# Mutating a nanobody against a copper-binding protein

The target is the four-helix bundle copper-binding protein from Algoriphagus.

Target sequence: MNDIIQLKSNLIDSCAKAMEDCMKCAESCQKILGMESCVKVCGRCIDACKDCIYAFETGAENRGELLVRCKEACEACVEVCGSQQHDHCQKCAESCRICLEECENMML

Starting nanobody, numbered sequentially along the chain: QVQLQESGGGLVQAGGSLRLSCAVSGIISGINIMYWYRQAPGKQRELVAIIFSLGDTIYADSAKGRFTISRDNTKNTVYLQMDNLKPEDTAVYYCNALRKGTHYWGQGTQVTVSS

Every structure and effect reported here rests on a computed prediction of the interface, not on a measurement.

## CDR3 and the neighboring loops

Mutating the nanobody's Lys100 to Gly, in CDR3, yields a binder predicted to match the starting design. Both residues hydrogen bond to target Asp13 through the backbone, which suggests that the lysine side chain adds little. The starting design is kept.

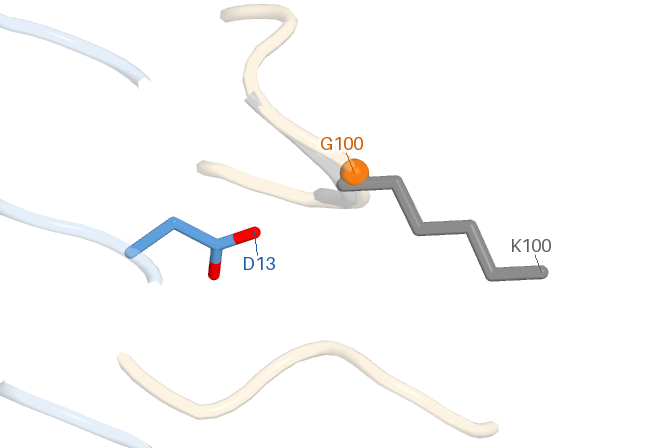
Lys100 to Gly beside target Asp13, with the old side chain in gray, the new in orange and the target in blue. Only one of the repeated predictions is pictured each time, with dashes for its possible hydrogen bonds; only those that persist from model to model count as bonds in the text.

The predicted outcome for Tyr35 to Leu in CDR1 with Thr57 to Val in CDR2 is a large loss against the starting design. Tyr35 packs against target Glu57 and hydrogen bonds to it, while Thr57 only grazes target Lys50. Leucine cannot make that bond, a plausible cause, but the variant cannot be placed reliably on the target and its contacts are unknown. It is dropped.

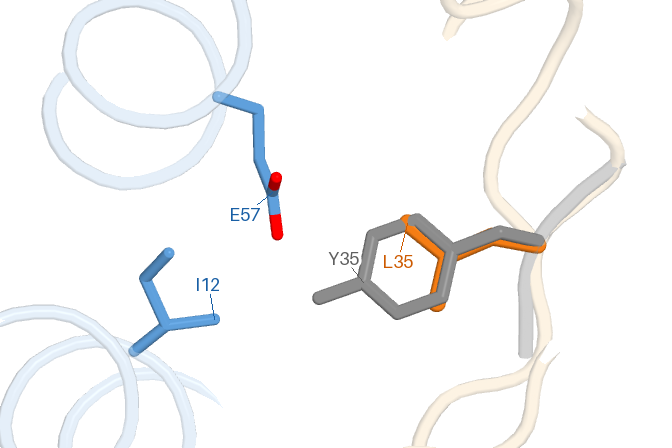
Tyr35 to Leu, laid onto the earlier design's pose, near target Ile12 and Glu57.

The modelled effect of Leu98 to Ile with Gly101 to Ser, both in CDR3, is a large reduction in binding. In the starting design, Leu98 rests against target Ile12 and Asp13, and the Gly101 backbone bonds to target Gln6 and Asp13. The variant has no dependable pose to show which mutation does the harm, and it is set aside.

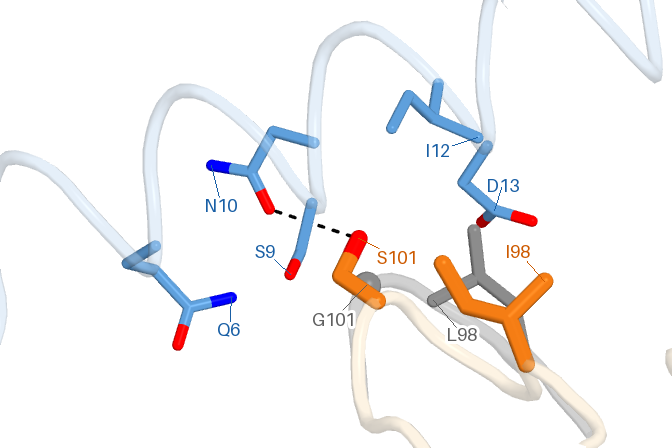
Leu98 to Ile and Gly101 to Ser, with target Gln6, Ile12 and Asp13.

The variant pairing Gly101 to Ser with His103 to Thr, also in CDR3, is expected to gain affinity. Ser101 keeps the backbone bond to target Asp13 and gives up the one to Gln6, while adding packing against target Ser9 and a hydrogen bond to Asn10. Position 103 makes only light contact before and after, and the binder's Lys100 loses its backbone bond.

The serine's new contacts probably outweigh these losses, and its presence here points to Ile98 as the trouble in the previous variant. With both mutations, this becomes the best design so far.

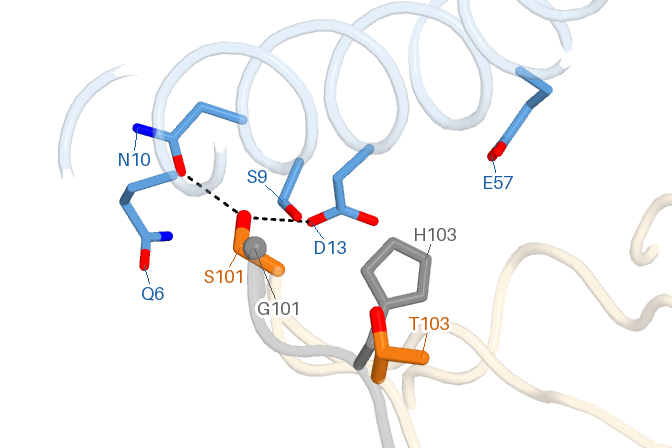
Gly101 to Ser and His103 to Thr, with target Ser9, Asn10, Asp13 and Glu57.

## CDR1, CDR2 and the middle of the interface

The model says Asn32 to Arg in CDR1, together with Lys100 to Gly, greatly strengthens the interface. Asn32 offers a hydrogen bond to target Asp13, whereas the long, positive arginine forms salt bridges with target Asp13 and Glu20 and lies along Ala16 and Lys17. This apparently more than pays for the nearby positive charge of target Lys17 and a lost backbone bond from the binder's Ser101. Lys100 to Gly was neutral alone, so arginine is the likely source of the gain. Both are carried forward.

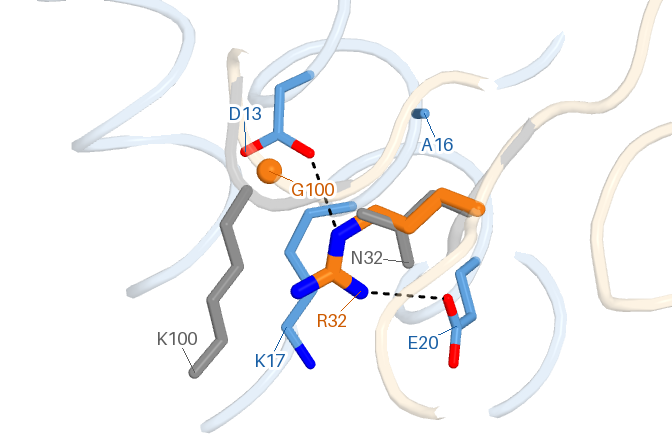
Asn32 to Arg and Lys100 to Gly, with target Asp13, Ala16, Lys17 and Glu20.

With Tyr35 to Phe and, in CDR2, Ile58 to Ala, the nanobody is predicted to bind far worse than the best design so far. Phe35 still lies against target Glu57 but has no hydroxyl to bond with it. Ala58 gives up most of isoleucine's contact with target Lys50 and Tyr54, although the binder's Phe52 and Ile50 pick up packing there. Either loss could matter, and neither mutation is kept.

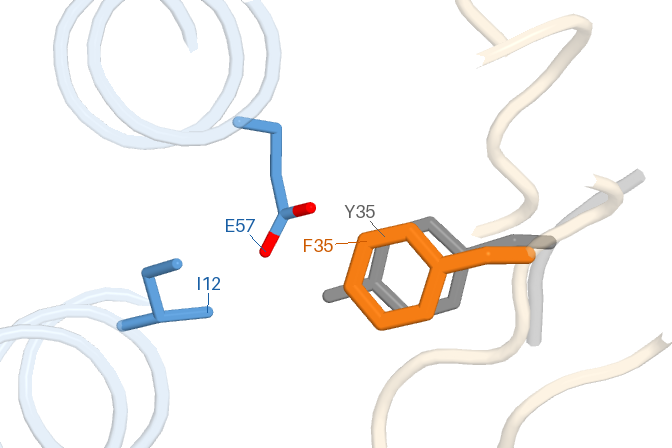
Tyr35 to Phe beside target Ile12 and Glu57.

Applying Tyr35 to His with Phe52 to Leu, in CDR2, yields a much looser binder in the prediction. The pair replaces both the tyrosine bonded to target Glu57 and the ring that covers target Met19 and Ile53. Smaller side chains may fall short of these partners, but the pose is too uncertain to tell. The variant is discarded.

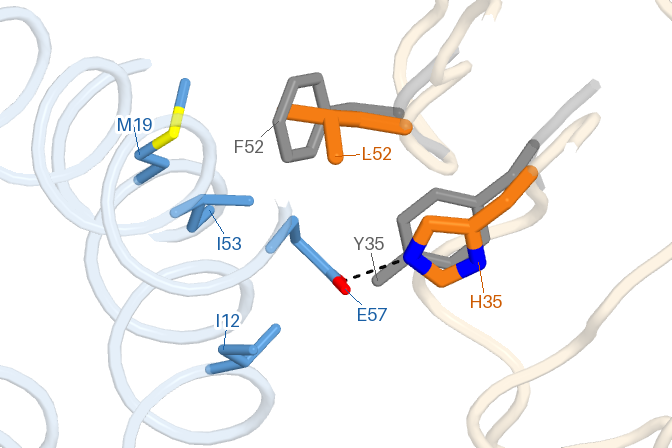
Tyr35 to His and Phe52 to Leu, with target Met19, Ile53 and Glu57.

## Along the target's first helix

For Ser101 to Thr, the computed outcome against the best design so far is a wash. Threonine trades the hydrogen bond to target Asn10 for packing against Ser9 and Asn10. Elsewhere, the binder's Ser53 loses its bond to target Glu20, and Leu98 its packing with target Asp13. The changes seem to cancel, and serine stays.

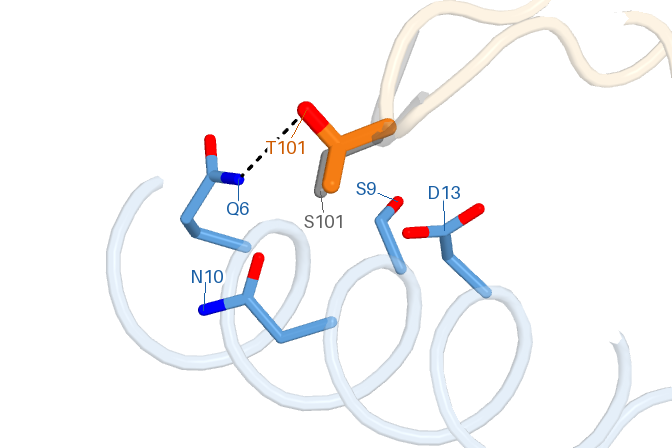
Ser101 to Thr among target Gln6, Ser9, Asn10 and Asp13.

The predicted effect of Ile33 to Val, in CDR1, is an improvement in binding. Isoleucine sits against target Ala16 and Ile53, while valine, one carbon smaller, merely brushes target Ile12 and Ala16. The contacts do not explain the gain, though a smaller residue may let its neighbors settle more comfortably. Val33 is carried forward.

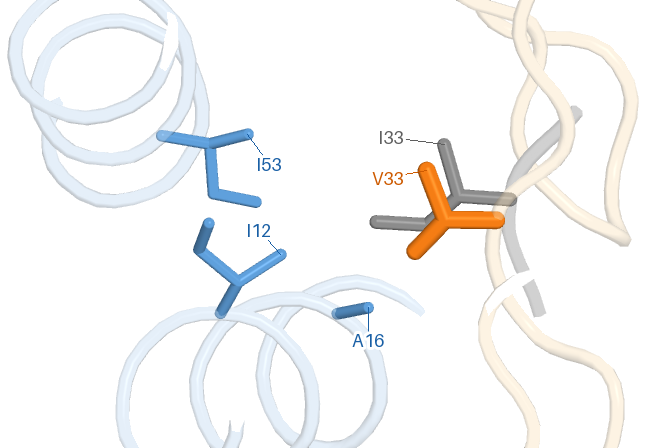
Ile33 to Val near target Ile12, Ala16 and Ile53.

The variant with Gly100 to Glu and Thr103 to Tyr is predicted to gain affinity. Threonine scarcely reaches target Ser9, but tyrosine packs against target Ser9 and Glu57 and hydrogen bonds to the latter. The binder's Ser101 also gains packing with target Ser9 and Asn10 and a backbone bond to Ser9. Glu100 hardly meets the target, so tyrosine is the likelier contributor, though it is not tested alone. Both join the best design so far.

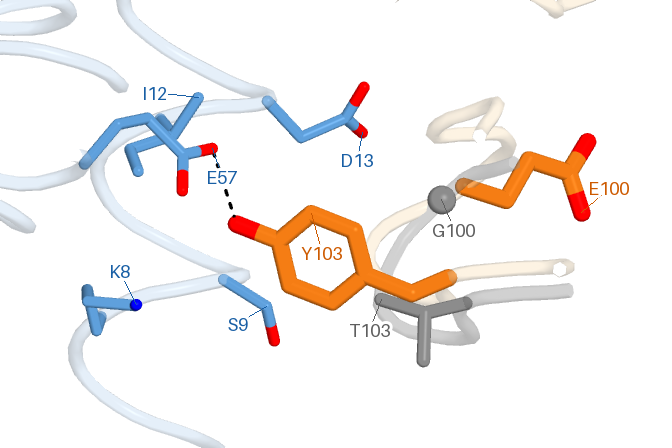
Gly100 to Glu and Thr103 to Tyr, with target Ser9, Asp13 and Glu57.

For Val33 to Phe with Tyr35 to Phe, modelled binding is far worse. Phe33 adds packing against target Ile12, Ala16 and Ile53, but position 35 loses its hydrogen bond and most of its contact with target Glu57. The binder's Arg32 also loses its salt bridge to target Glu20. Extra hydrophobic bulk seems a poor exchange for these polar contacts, and the variant is dropped.

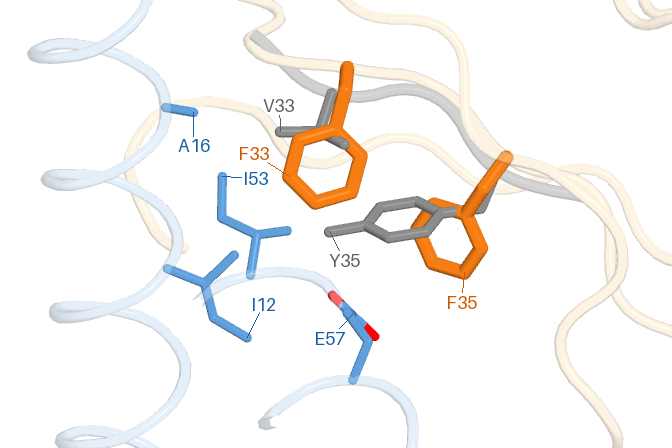
Val33 to Phe and Tyr35 to Phe, with target Ile12, Ala16, Ile53 and Glu57.

Introducing Glu100 to Ile with Tyr103 to His yields a binder predicted to be looser. Position 100 stays at the margin of target Asp13, while histidine only skims target Ser9 and Glu57 and makes no hydrogen bond. The binder's Ser101 rearranges its bonds, and Arg32 loses its bridge to target Glu20. Losing the tyrosine's reach is a plausible cause. Neither mutation is kept.

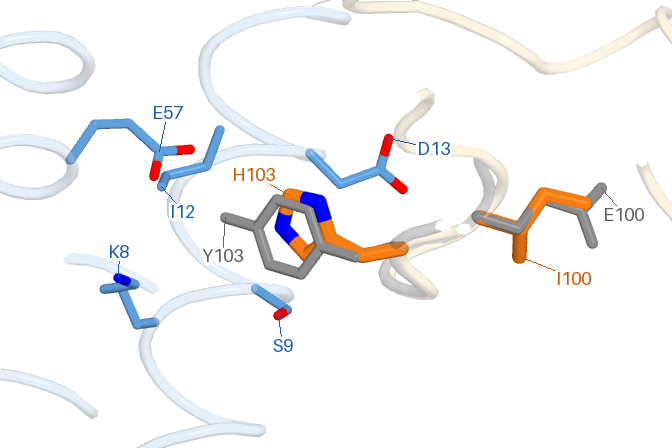
Glu100 to Ile and Tyr103 to His, with target Ser9, Asp13 and Glu57.

The computed outcome for Ser101 to Gly with Tyr103 to His is a loss against the best design so far. Glycine makes backbone bonds to target Gln6 and Asp13 but lacks serine's hold on Ser9 and Asn10, and histidine again makes only faint contact. Both His103 variants of this design fare worse, which supports a role for tyrosine. Ser101 and Tyr103 stay.

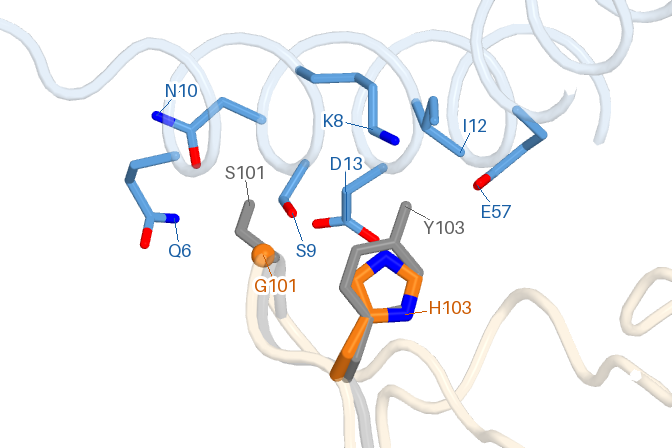
Ser101 to Gly and Tyr103 to His, with target Gln6, Ser9, Asn10, Asp13 and Glu57.

The model says Arg32 to Lys with Leu98 to Lys greatly weakens the interface. Lys32 keeps the packing against target Ala16 and Lys17 but neither salt bridge, so charge alone does not appear to replace arginine's broad, forked tip. Lys98 gains a salt bridge to target Asp13 and hydrogen bonds to Ser9, yet puts a charge beside the target's nonpolar Ile12, which may be costly. The binder's Ser53 also loses its bond to target Glu20. The variant is set aside.

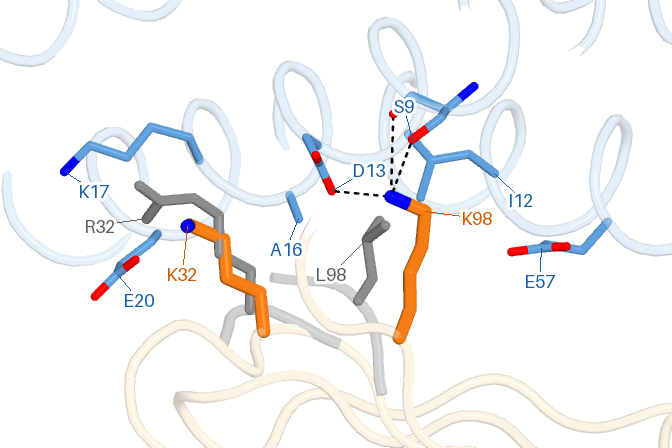
Arg32 to Lys and Leu98 to Lys, with target Ser9, Ile12, Asp13 and Glu20.

## Around target Glu57 and across the CDR2 face

The predicted effect of Tyr35 to Arg with Leu54 to Val, in CDR2, is a large reduction in binding. Arg35 forms a salt bridge with target Glu57, but the binder's Arg32 loses its own with target Asp13. The shorter Val54 contacts target Met19 in place of Lys24. A complementary charge evidently does not guarantee a better fit, though the two mutations cannot be separated. Both are dropped.

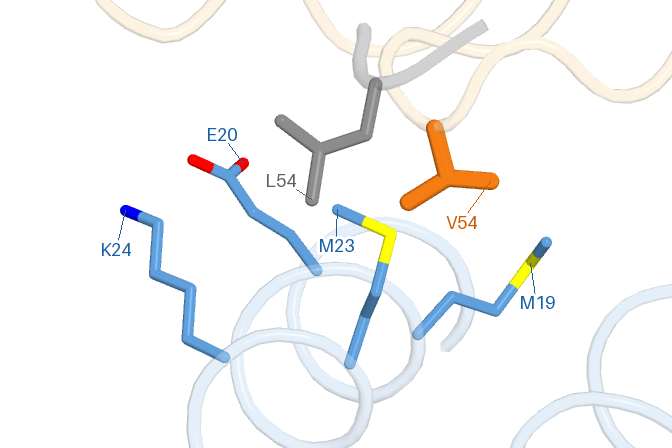
Leu54 to Val among target Met19, Glu20, Met23 and Lys24.

The variant with Glu100 to Asp and Tyr103 to Phe is expected to lose a great deal of affinity. Phenylalanine preserves the packing against target Ser9 and Glu57 but not the hydrogen bond, and Asp100 brings its negative charge close to target Asp13. Both changes look conservative, yet the missing bond and the repulsion could each hurt. Neither is kept.

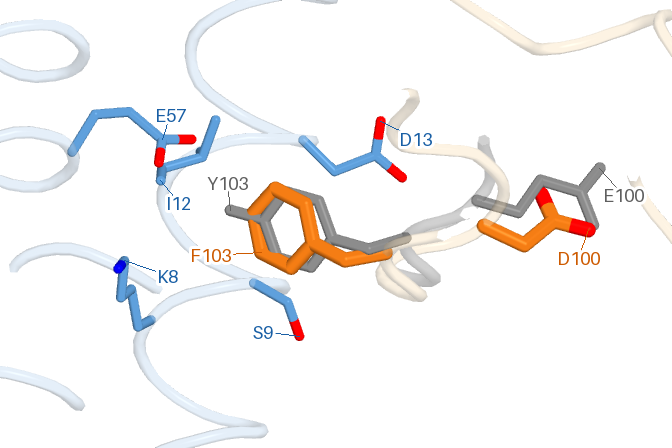
Glu100 to Asp and Tyr103 to Phe, with target Ser9, Asp13 and Glu57.

With Asp56 to Leu and Ile58 to Thr, both in CDR2, the nanobody is predicted to bind about as well as the best design so far. The salt bridge and packing that these positions make with target Lys50 disappear. Leu56 still meets target Met23, however, and Thr58 still meets target Tyr54, now joined by the binder's Ile50. The lost contacts seem replaceable, but with no gain the mutations are not adopted.

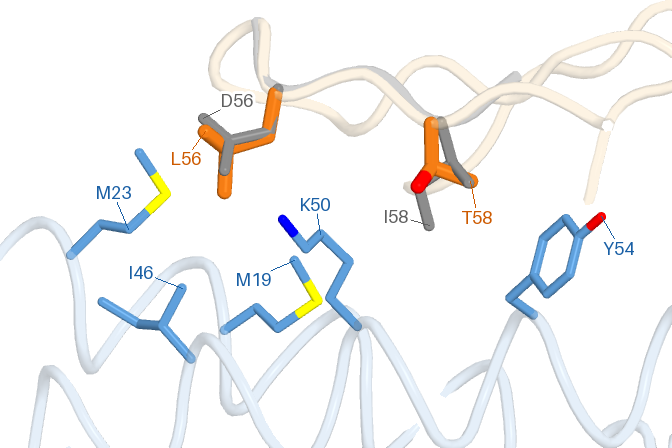
Asp56 to Leu and Ile58 to Thr, with target Met19, Met23, Lys50 and Tyr54.

Applying Phe52 to Tyr with Leu98 to Phe yields a much looser binder in the model. Tyr52 adds a hydrogen bond to the backbone of target Lys50, and Phe98 extends its packing to target Ser9. Meanwhile the binder's Arg32 loses its bridge to target Asp13, and its Ser53 and Leu54 lose their bond and packing with target Glu20. The larger side chains may push their neighbors out of place. The variant is discarded.

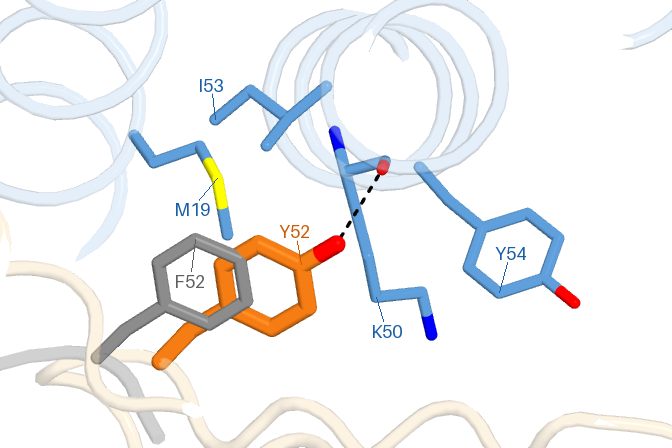
Phe52 to Tyr among target Met19, Lys50, Ile53 and Tyr54.

## The interface as a whole

The best design overall carries Asn32 to Arg, Ile33 to Val, Lys100 to Glu, Gly101 to Ser and His103 to Tyr. It is predicted to bind far better than the starting nanobody, and its interface is modelled with confidence.

Final sequence: QVQLQESGGGLVQAGGSLRLSCAVSGIISGIRVMYWYRQAPGKQRELVAIIFSLGDTIYADSAKGRFTISRDNTKNTVYLQMDNLKPEDTAVYYCNALRESTYYWGQGTQVTVSS

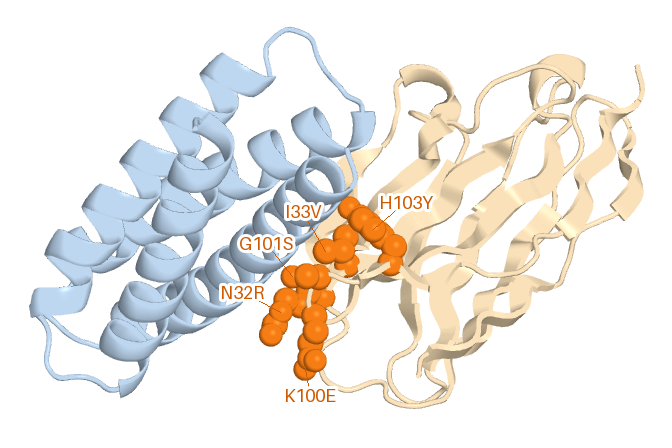
The final complex, with the target in pale blue, the binder in pale orange and the side chains that differ from the start as orange spheres.

The predictions favor a binder that supplies partners for the acidic residues on the target's helices. Arginine at binder position 32 spans target Asp13 and Glu20, while tyrosines at 35 and 103 join framework Tyr37 in hydrogen bonding to target Glu57. Every variant that replaces Tyr35 fares far worse, although each also carries a second mutation. At binder position 101, serine or threonine suits target Ser9 and Asn10.

Between these polar contacts, the predictions favor hydrophobic residues of a particular size: valine at 33, phenylalanine at 52 against target Met19 and Ile53, and leucine at 98 against target Ile12. Binder positions 56 and 58 tolerate leucine and threonine together, and position 100 needs no side chain contact.

The changes to avoid, judging from paired mutations, are removing the tyrosine hydroxyls, exchanging Arg32 for lysine, adding bulk at 33, reshaping 52 or 98, and placing a short acidic side chain at 100 next to target Asp13. In these predictions, a new contact counts for little when it comes at the expense of the binder's hold on target Asp13, Glu20 and Glu57.